An antibody Fv against a spikemoss PsbP domain

The target is a PsbP C-terminal domain-containing protein from Selaginella moellendorffii, possibly just one domain of it. The site is a patch of helix, strand and loop, where hydrophobic side chains lie among charged ones.

The target sequence is: MFSHKKTRVKVLAADVKSPASLHLVPYEDERNGFAFSRPEEWTKVDKYGATVLFEDPTKKSNSVGVVVSPVRISSLEEFGSPQEVAIKLMEAERKKPSTNAVELVSIDSRRMLIPGGASATVYEIEYKLDSTRGMKRVYSGVTIASRKLFIINVAVAEGANDTIDQETESALKCLVSSLRVT

The starting antibody is: VH: QVQLVQSGAEVKKPGSSVKVSCKASGGTLSVYFFGWVRQAPGQGLEWVGSVIASDGDTNYARKFQGRVTITADKSSNIAYMELTSLRFEDTAVYYCARVSPTFSGDGFTIQPSYMDVWGQGTTVTVSS VL: QSALTQPPSASGSPGQSVTISCTGTYNDVGDFDSVSWYQQHAGKVPKLMIFEDSTRSSGVPDRFSGSKSGNTASLTVSGLQAEDEADYYCSSYIESLDELVFGGGTKLTVL

Predicted structure:
Amino acid sequence: MFSHKKTRVKVLAADVKSPASLHLVPYEDERNGFAFSRPEEWTKVDKYGATVLFEDPTKKSNSVGVVVSPVRISSLEEFGSPQEVAIKLMEAERKKPSTNAVELVSIDSRRMLIPGGASATVYEIEYKLDSTRGMKRVYSGVTIASRKLFIINVAVAEGANDTIDQETESALKCLVSSLRVT
Amino acid sequence: QVQLVQSGAEVKKPGSSVKVSCKASGGTLSVYFFGWVRQAPGQGLEWVGSVIASDGDTNYARKFQGRVTITADKSSNIAYMELTSLRFEDTAVYYCARVSPTFSGDGFTIQPSYMDVWGQGTTVTVSS
Amino acid sequence: QSALTQPPSASGSPGQSVTISCTGTYNDVGDFDSVSWYQQHAGKVPKLMIFEDSTRSSGVPDRFSGSKSGNTASLTVSGLQAEDEADYYCSSYIESLDELVFGGGTKLTVL
Repeated sequence: MFSHKKTRVKVLAADVKSPASLHLVPYEDERNGFAFSRPEEWTKVDKYGATVLFEDPTKKSNSVGVVVSPVRISSLEEFGSPQEVAIKLMEAERKKPSTNAVELVSIDSRRMLIPGGASATVYEIEYKLDSTRGMKRVYSGVTIASRKLFIINVAVAEGANDTIDQETESALKCLVSSLRVT
Repeated sequence: QVQLVQSGAEVKKPGSSVKVSCKASGGTLSVYFFGWVRQAPGQGLEWVGSVIASDGDTNYARKFQGRVTITADKSSNIAYMELTSLRFEDTAVYYCARVSPTFSGDGFTIQPSYMDVWGQGTTVTVSS
Repeated sequence: QSALTQPPSASGSPGQSVTISCTGTYNDVGDFDSVSWYQQHAGKVPKLMIFEDSTRSSGVPDRFSGSKSGNTASLTVSGLQAEDEADYYCSSYIESLDELVFGGGTKLTVL
């Protein structure tokens, strides 16, 4: 595992790597008005209608992606409470043919500064996904700003013990929380 | 615990107008998305249209386009539906409802979906 | 083009199961994405029973269930009780019309 600016170089500490010890680099989409941090090692792919999607080339079930869509409402609170939005997000996941089951793990809410000095609410939702391709953990960030819906999704495969090591989980949560509206 | 309370019954002549109100109260959050549904005697439910309270954005069923105006006063959390050029077939119970949006089937846009809170209905009778 | 078709009536005896169908006509993928079901007793206000195809509204007994496959959604009432006698409506947002649309309704009779 190699590091660039913000991430420490691996060393004797990780199993394989901590391949989990990711070097995060910025990604910016000026046209669609967002930016986030993504793993340098993951490759950009054009799949699933995502505005942008990066996949781990060594394990394609690991991904981070952003979808941007215009909407008629101006704030996330108009869409629902954190609990209501989590339910709606998981119901959208349940409708996919590949989904066997979805289980909520946690919900958080925070504020994000946006251009012009205003702020927007972000709901951060974690759930387990039982899919036909295996078990996954999903970390989602949802926000509405400038009449656009922004969703960042980070998905990773879970091992047989239903565990994700602490260092990897922290890195994945950093990806979600790195979403900015520009 | 949100409740929607509508204005009382109206009797109107053909060619006139009616304006029905719907006040949201009793919840911890304002109602931001109001819909209107009508039901003629012995008939089914029919969508009339909706308004988003925060900016007055409206959607009207094509059948009512040009005759209906739906508004909302976000400070009082009251929505209004006005129907003009009334006809005998406009005789119906008019319901307001809180509309809840959801994700689209592709999962990444938002659309109107269901009505989880309903007002008691307002009977509008059009007769000579 | 975009109609939600329900049978006008359905019936069953107490304790049996009854399924009410709601069939949509599609112009584009996604026009029948999320179906909701409403119960209306005679002279009463409609009540949301099922939303997002299969999710029960708060307080709705688990003997009410919803499903959707292709262009057809279904409401199933199992363990039928006399109080289930009512009109049932499906509804969905139709993207090509940019409208919520209701089915024509099904009168459920408990024999």

Residues are numbered sequentially along each chain, without an antibody numbering scheme. Antibody residues are called heavy or light, and the residues they contact belong to the target. Nothing here is measured: every structure and outcome comes from computer prediction.

At the outset, heavy CDR-H3 lies against the target's Val67, Val71, Phe79, Leu89, Leu149 and Ile151. Around it, the other loops meet Arg72, Glu78, Glu91, Lys95 and Arg147. Each mutant is built on the best design so far, the incumbent, and compared with it.

We begin with alanine in place of light Asp98, which is predicted to destabilize the complex severely. In CDR-L3, the aspartate forms a salt bridge with Arg72. Alanine has neither the charge nor the reach for that, and the mutant cannot be placed reliably on the target. The bridge probably helps anchor the starting design, so the aspartate stays.

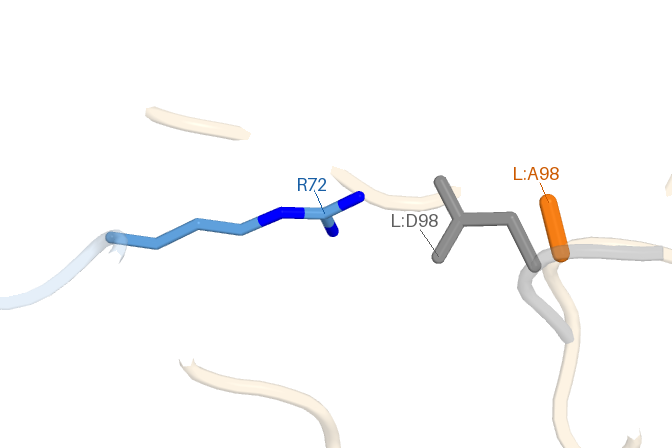
Alanine in place of light Asp98 near Arg72, overlaid on the earlier pose, with the old side chain gray, the new one orange and target residues blue. These views use one predicted model apiece and draw its polar contacts as dashes; the text counts only contacts that most of the models share.

Next comes methionine in place of heavy Phe108, and the prediction is that it stabilizes the complex. In CDR-H3, the phenylalanine rests on Val67 and Ile151, while its backbone hydrogen-bonds to Ser69. Methionine keeps that bond and leans on Gly49 instead. A flexible chain may fit this edge of the site more easily than a rigid ring. This mutant becomes the incumbent.

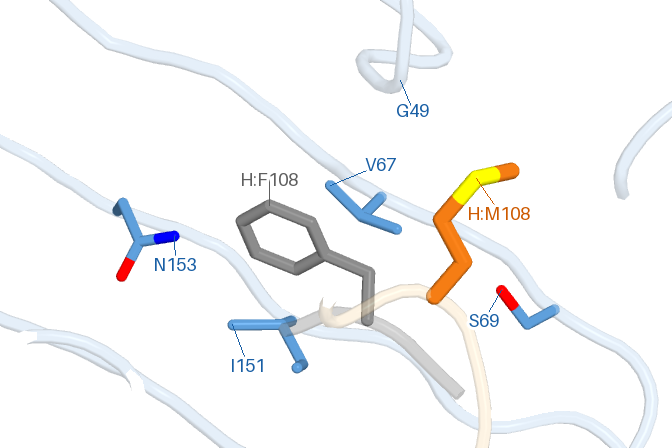
Methionine in place of heavy Phe108, with Gly49, Val67, Ser69 and Ile151.

Now take aspartate in place of heavy Asn59, valine in place of heavy Phe103 and tyrosine in place of heavy Ile110. Together they are predicted to destabilize the complex greatly, leaving no dependable binding geometry. Asn59 only grazes Arg72, but Phe103 nestles among Phe79, Lys88, Leu89, Ala92, Leu149 and Ile151, and Ile110 contacts Val71, Ile73, Phe79 and Leu149. Valine may underfill its space and tyrosine overfill its own, though we cannot separate the effects. None is kept.

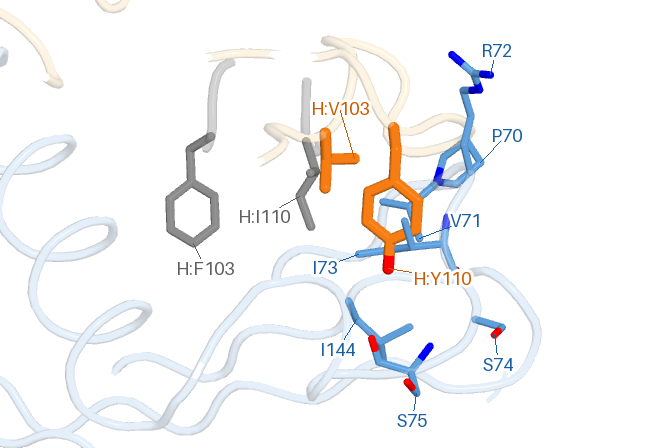
Tyrosine in place of heavy Ile110 and valine in place of heavy Phe103, overlaid on the earlier pose near Val71, Arg72 and Ile73.

On the light chain, we have serine in place of Asp33, phenylalanine in place of Ser34 and asparagine in place of Ser54. The combination is predicted to destabilize the complex. Position 33 loses its backbone hydrogen bond to Lys95, while the new ring at 34 lies against that lysine, which the serine only brushed. Position 54 still just skims Glu91, and heavy Asp116 no longer sits close to the like-charged Glu84. The new packing may be a poor trade for a hydrogen bond and a nearby negative charge. The incumbent stands.

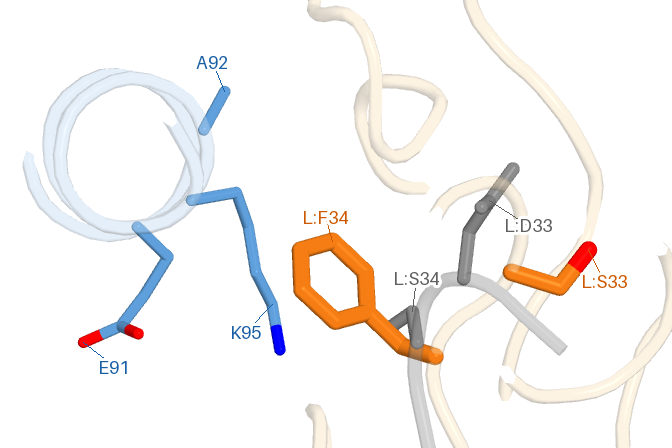
Phenylalanine in place of light Ser34 and serine in place of light Asp33, with Glu91, Ala92 and Lys95.

Another mutant carries phenylalanine in place of heavy Tyr32, lysine in place of heavy Thr58 and serine in place of heavy Phe103. Strong destabilization is predicted, and its position on the target is uncertain. Tyr32, in CDR-H1, loses the hydroxyl from a ring lying against Glu77 and Glu78. Lysine adds positive charge where threonine grazed Arg72, and serine removes the ring from the hydrophobic patch. Any of these could contribute, and all are dropped.

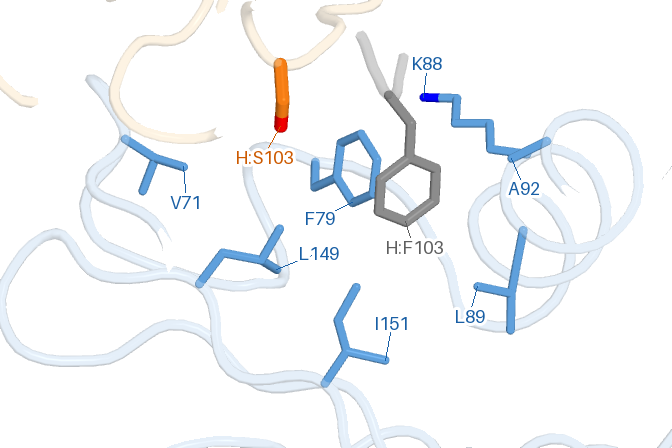
Serine in place of heavy Phe103, overlaid on the earlier pose among Phe79, Lys88, Leu89, Ala92, Leu149 and Ile151.

Glycine in place of heavy Ser100 is predicted to destabilize the complex sharply, with no trustworthy arrangement emerging. The serine makes only a glancing contact with Lys88, so contacts do not explain this. Glycine may loosen CDR-H3 and disturb the residues it presents. We keep the serine.

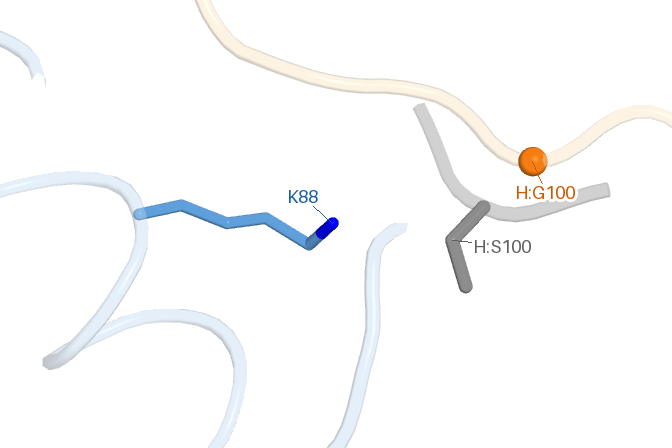
Glycine in place of heavy Ser100, beside Lys88.

Consider aspartate in place of heavy Thr58, leucine in place of heavy Ile110 and arginine in place of light Ser34. This set is predicted to be highly destabilizing, and the docking becomes unreliable. Thr58 hardly reaches Arg72, and light Ser34 hardly reaches Lys95, which an arginine could repel. Leucine shifts the branch point of a side chain fitted against Val71, Ile73, Phe79 and Leu149. The cause remains unresolved, and the incumbent is unchanged.

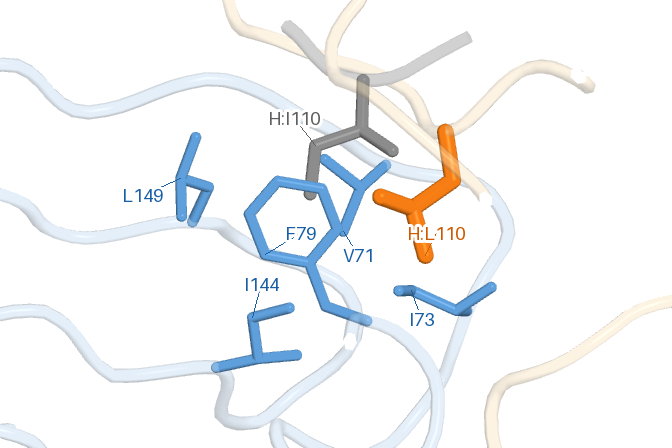
Leucine in place of heavy Ile110, overlaid on the earlier pose with Val71, Ile73, Phe79 and Leu149.

With phenylalanine in place of heavy Ile52, the prediction is a large destabilization of the complex. The isoleucine, in CDR-H2, sits against Arg72, whereas the mutant has no credible placement. An aromatic ring can stack on arginine, but there is probably too little room here. Isoleucine remains.

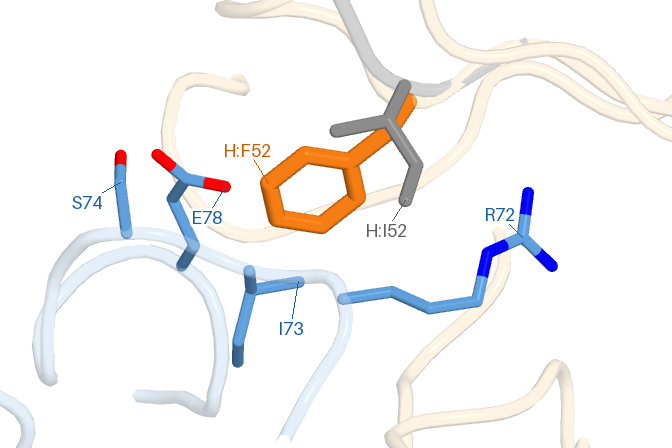
Phenylalanine in place of heavy Ile52, overlaid on the earlier pose with Arg72, Ile73, Ser74 and Glu78.

Asparagine in place of heavy Arg98 is predicted to destabilize the complex. The arginine, at the base of CDR-H3, just reaches Glu84, and asparagine makes no consistent contact with the target. The loss could be a weak charge attraction or support for the loop itself. The mutation is discarded.

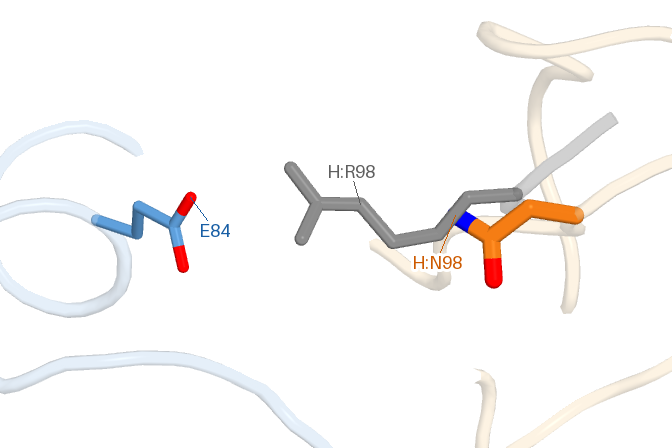
Asparagine in place of heavy Arg98, with Glu84.

Then we have tryptophan in place of heavy Pro101, which is predicted to stabilize the complex greatly. Proline touches Phe79 and makes a backbone hydrogen bond to Lys88. Tryptophan keeps both and extends to Arg72 and Ile73, although heavy Phe103 and Ile110 lose touch with Leu149. The broad indole probably fills space that proline left open, a good match for hydrophobic side chains and the long flank of an arginine. This is the new incumbent.

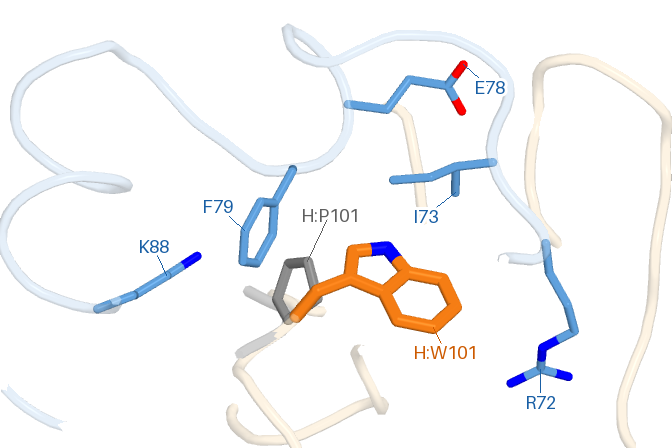
Tryptophan in place of heavy Pro101, with Arg72, Ile73, Glu78, Phe79 and Lys88.

Arginine in place of heavy Tyr32, arginine in place of heavy Trp101 and aspartate in place of heavy Tyr114 come together. They are predicted to destabilize the complex drastically, and no convincing bound structure results. Tyr32 lay on Glu78, Tyr114 brushed Lys88, and Trp101 covered Arg72, Ile73 and Phe79. A positive charge in that last spot, between Arg72 and Lys88, is a plausible problem, but it is not tested alone. All three aromatic residues stay.

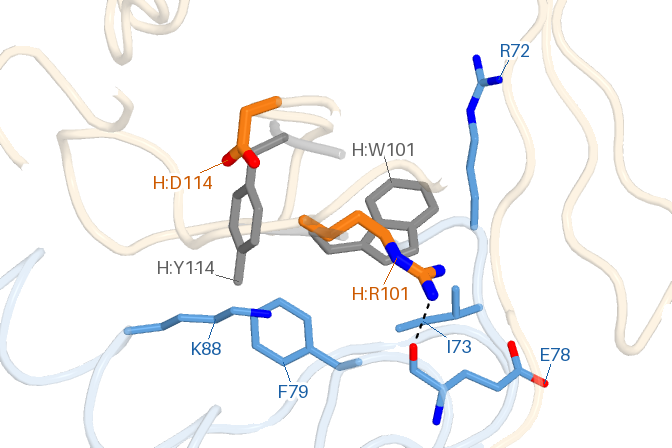
Arginine in place of heavy Trp101 and aspartate in place of heavy Tyr114, with Arg72, Ile73, Glu78, Phe79 and Lys88.

For isoleucine in place of heavy Pro112, the predicted effect is to destabilize the complex. Both residues merely skim Arg72, and light Thr55 even gains a hydrogen bond to Glu91, so the contacts offer no explanation. Proline may help hold CDR-H3 in shape, and it is retained.

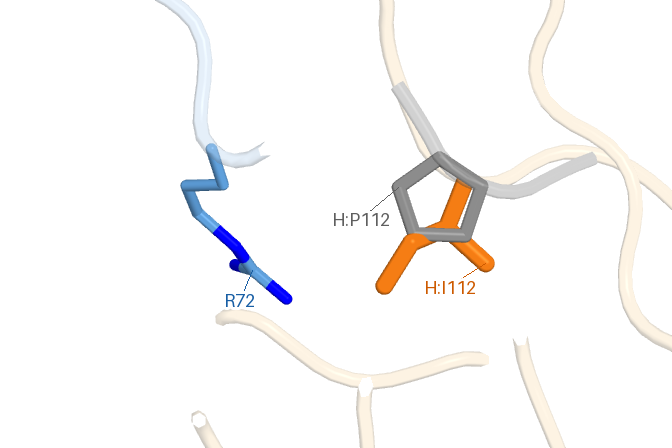
Isoleucine in place of heavy Pro112, beside Arg72.

Serine in place of heavy Phe103, this time alone, is predicted to destabilize the complex profoundly. The ring contacts Phe79, Lys88, Leu89, Ala92 and Ile151, and without it the antibody finds no reliable position. A small polar residue presumably leaves this hydrophobic hollow empty. That fits both earlier mutants that shrank this side chain, and phenylalanine stays.

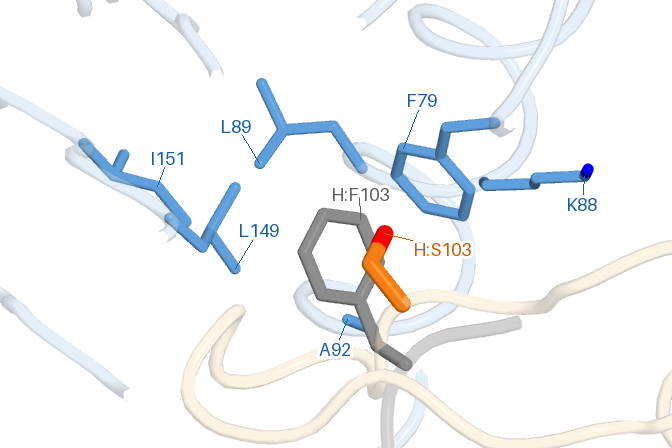
Serine in place of heavy Phe103, overlaid on the earlier pose with Phe79, Lys88, Leu89, Ala92 and Ile151.

Glutamine in place of light Ser54 is predicted to leave the stability of the complex about the same. This CDR-L2 serine has no lasting target contact, and the longer glutamine only just reaches Glu91. The position seems too peripheral to matter much, so the incumbent holds.

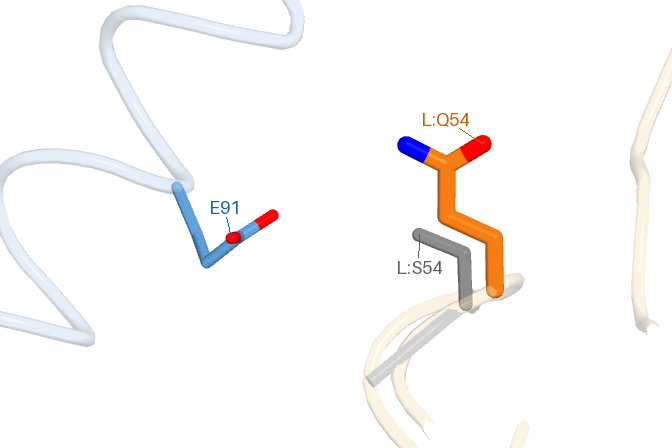
Glutamine in place of light Ser54, with Glu91.

Now we combine arginine in place of heavy Ser54, asparagine in place of heavy Asp55 and leucine in place of heavy Met108. The trio is predicted to stabilize the complex. Position 54 trades a hydrogen bond to Glu78 for packing against it, bringing an opposite charge nearby. Position 55 gives up its salt bridge with Arg147 and hydrogen-bonds to the backbone of Arg72. Leucine contacts Gly49 and Val67, where methionine met Tyr48 and Gly49, and the backbone bond to Ser69 persists. No single mutation can be credited, and all three pass into the new incumbent.

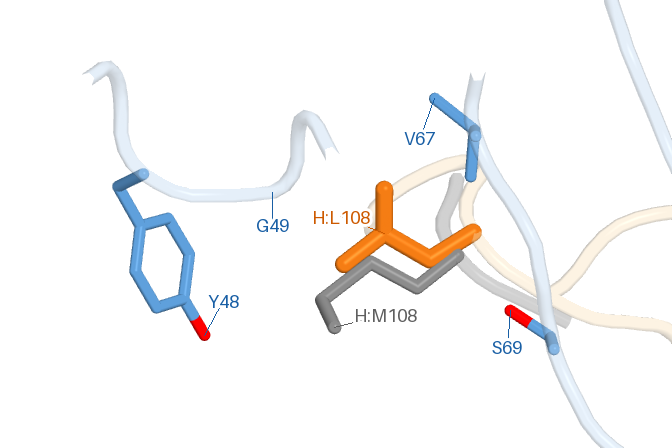
Leucine in place of heavy Met108, with Tyr48, Gly49, Val67 and Ser69.

Tyrosine in place of heavy Thr58 is predicted to destabilize the complex substantially. Threonine scarcely contacts Arg72, and tyrosine finds no stable partner, but the whole antibody shifts. Heavy Ile52 leaves Ile73, heavy Asp57 loses its salt bridge with Arg72, and heavy Thr109 loses its hydrogen bond to the Pro70 backbone. The bulky ring may disturb how CDR-H2 sits. Threonine is kept.

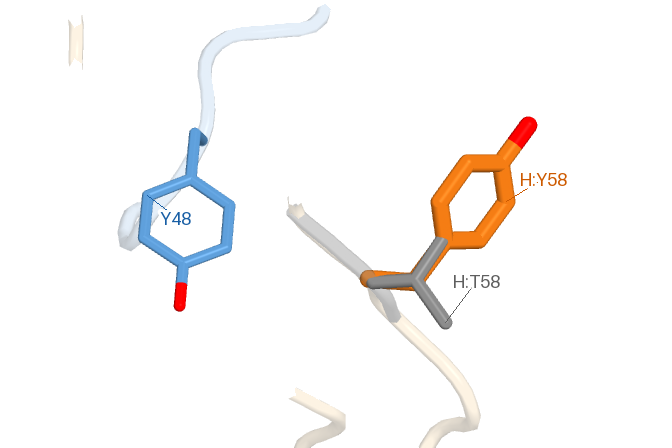
Tyrosine in place of heavy Thr58 with Tyr48, the earlier antibody overlaid on the mutant's pose.

The best design overall therefore differs from the start by heavy Arg54, Asn55, Trp101 and Leu108. Its modelled interface is confident, and it is predicted to form a far more stable complex.

Its sequence is: VH: QVQLVQSGAEVKKPGSSVKVSCKASGGTLSVYFFGWVRQAPGQGLEWVGSVIARNGDTNYARKFQGRVTITADKSSNIAYMELTSLRFEDTAVYYCARVSWTFSGDGLTIQPSYMDVWGQGTTVTVSS VL: QSALTQPPSASGSPGQSVTISCTGTYNDVGDFDSVSWYQQHAGKVPKLMIFEDSTRSSGVPDRFSGSKSGNTASLTVSGLQAEDEADYYCSSYIESLDELVFGGGTKLTVL

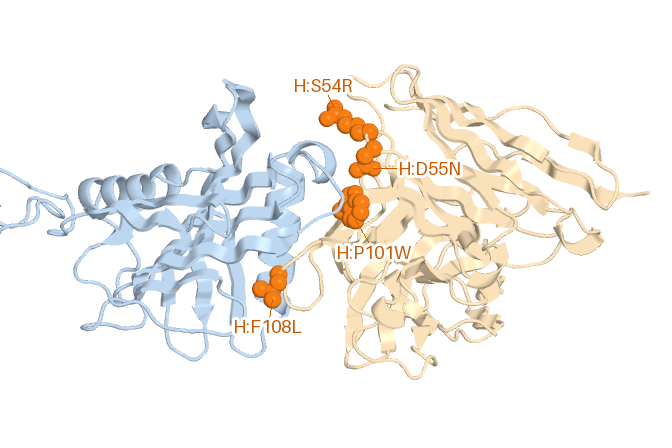
The whole final complex, with the target pale blue, the antibody pale orange and side chains that differ from the start as orange spheres.

So what does this target want? The predictions favor a hydrophobic CDR-H3 gathered around Phe79: tryptophan at heavy 101, reaching Arg72 and Ile73, and phenylalanine at heavy 103, reaching Leu89 and Ile151. Isoleucine at heavy 110 completes that core, though it is never changed alone. At heavy 108 they favor a nonaromatic hydrophobic residue, with its backbone bonded to Ser69.

Around the core, they favor a compact isoleucine at heavy 52 and acidic partners for the target's basic residues. Light Asp98 pairs with Arg72 at the start, heavy Asp57 does so at the end, and light Asp33 and Asp53 meet Lys95. Heavy Arg54 and Asn55 suit the rim as part of a set, and the bridge to Arg147 appears dispensable.

The predictions argue against shrinking heavy 103, removing light Asp98, or putting aromatic bulk at heavy 52 or 58. They also favor leaving heavy Arg98, Ser100 and Pro112 alone, since residues that hardly contact the target may still shape the loop that does.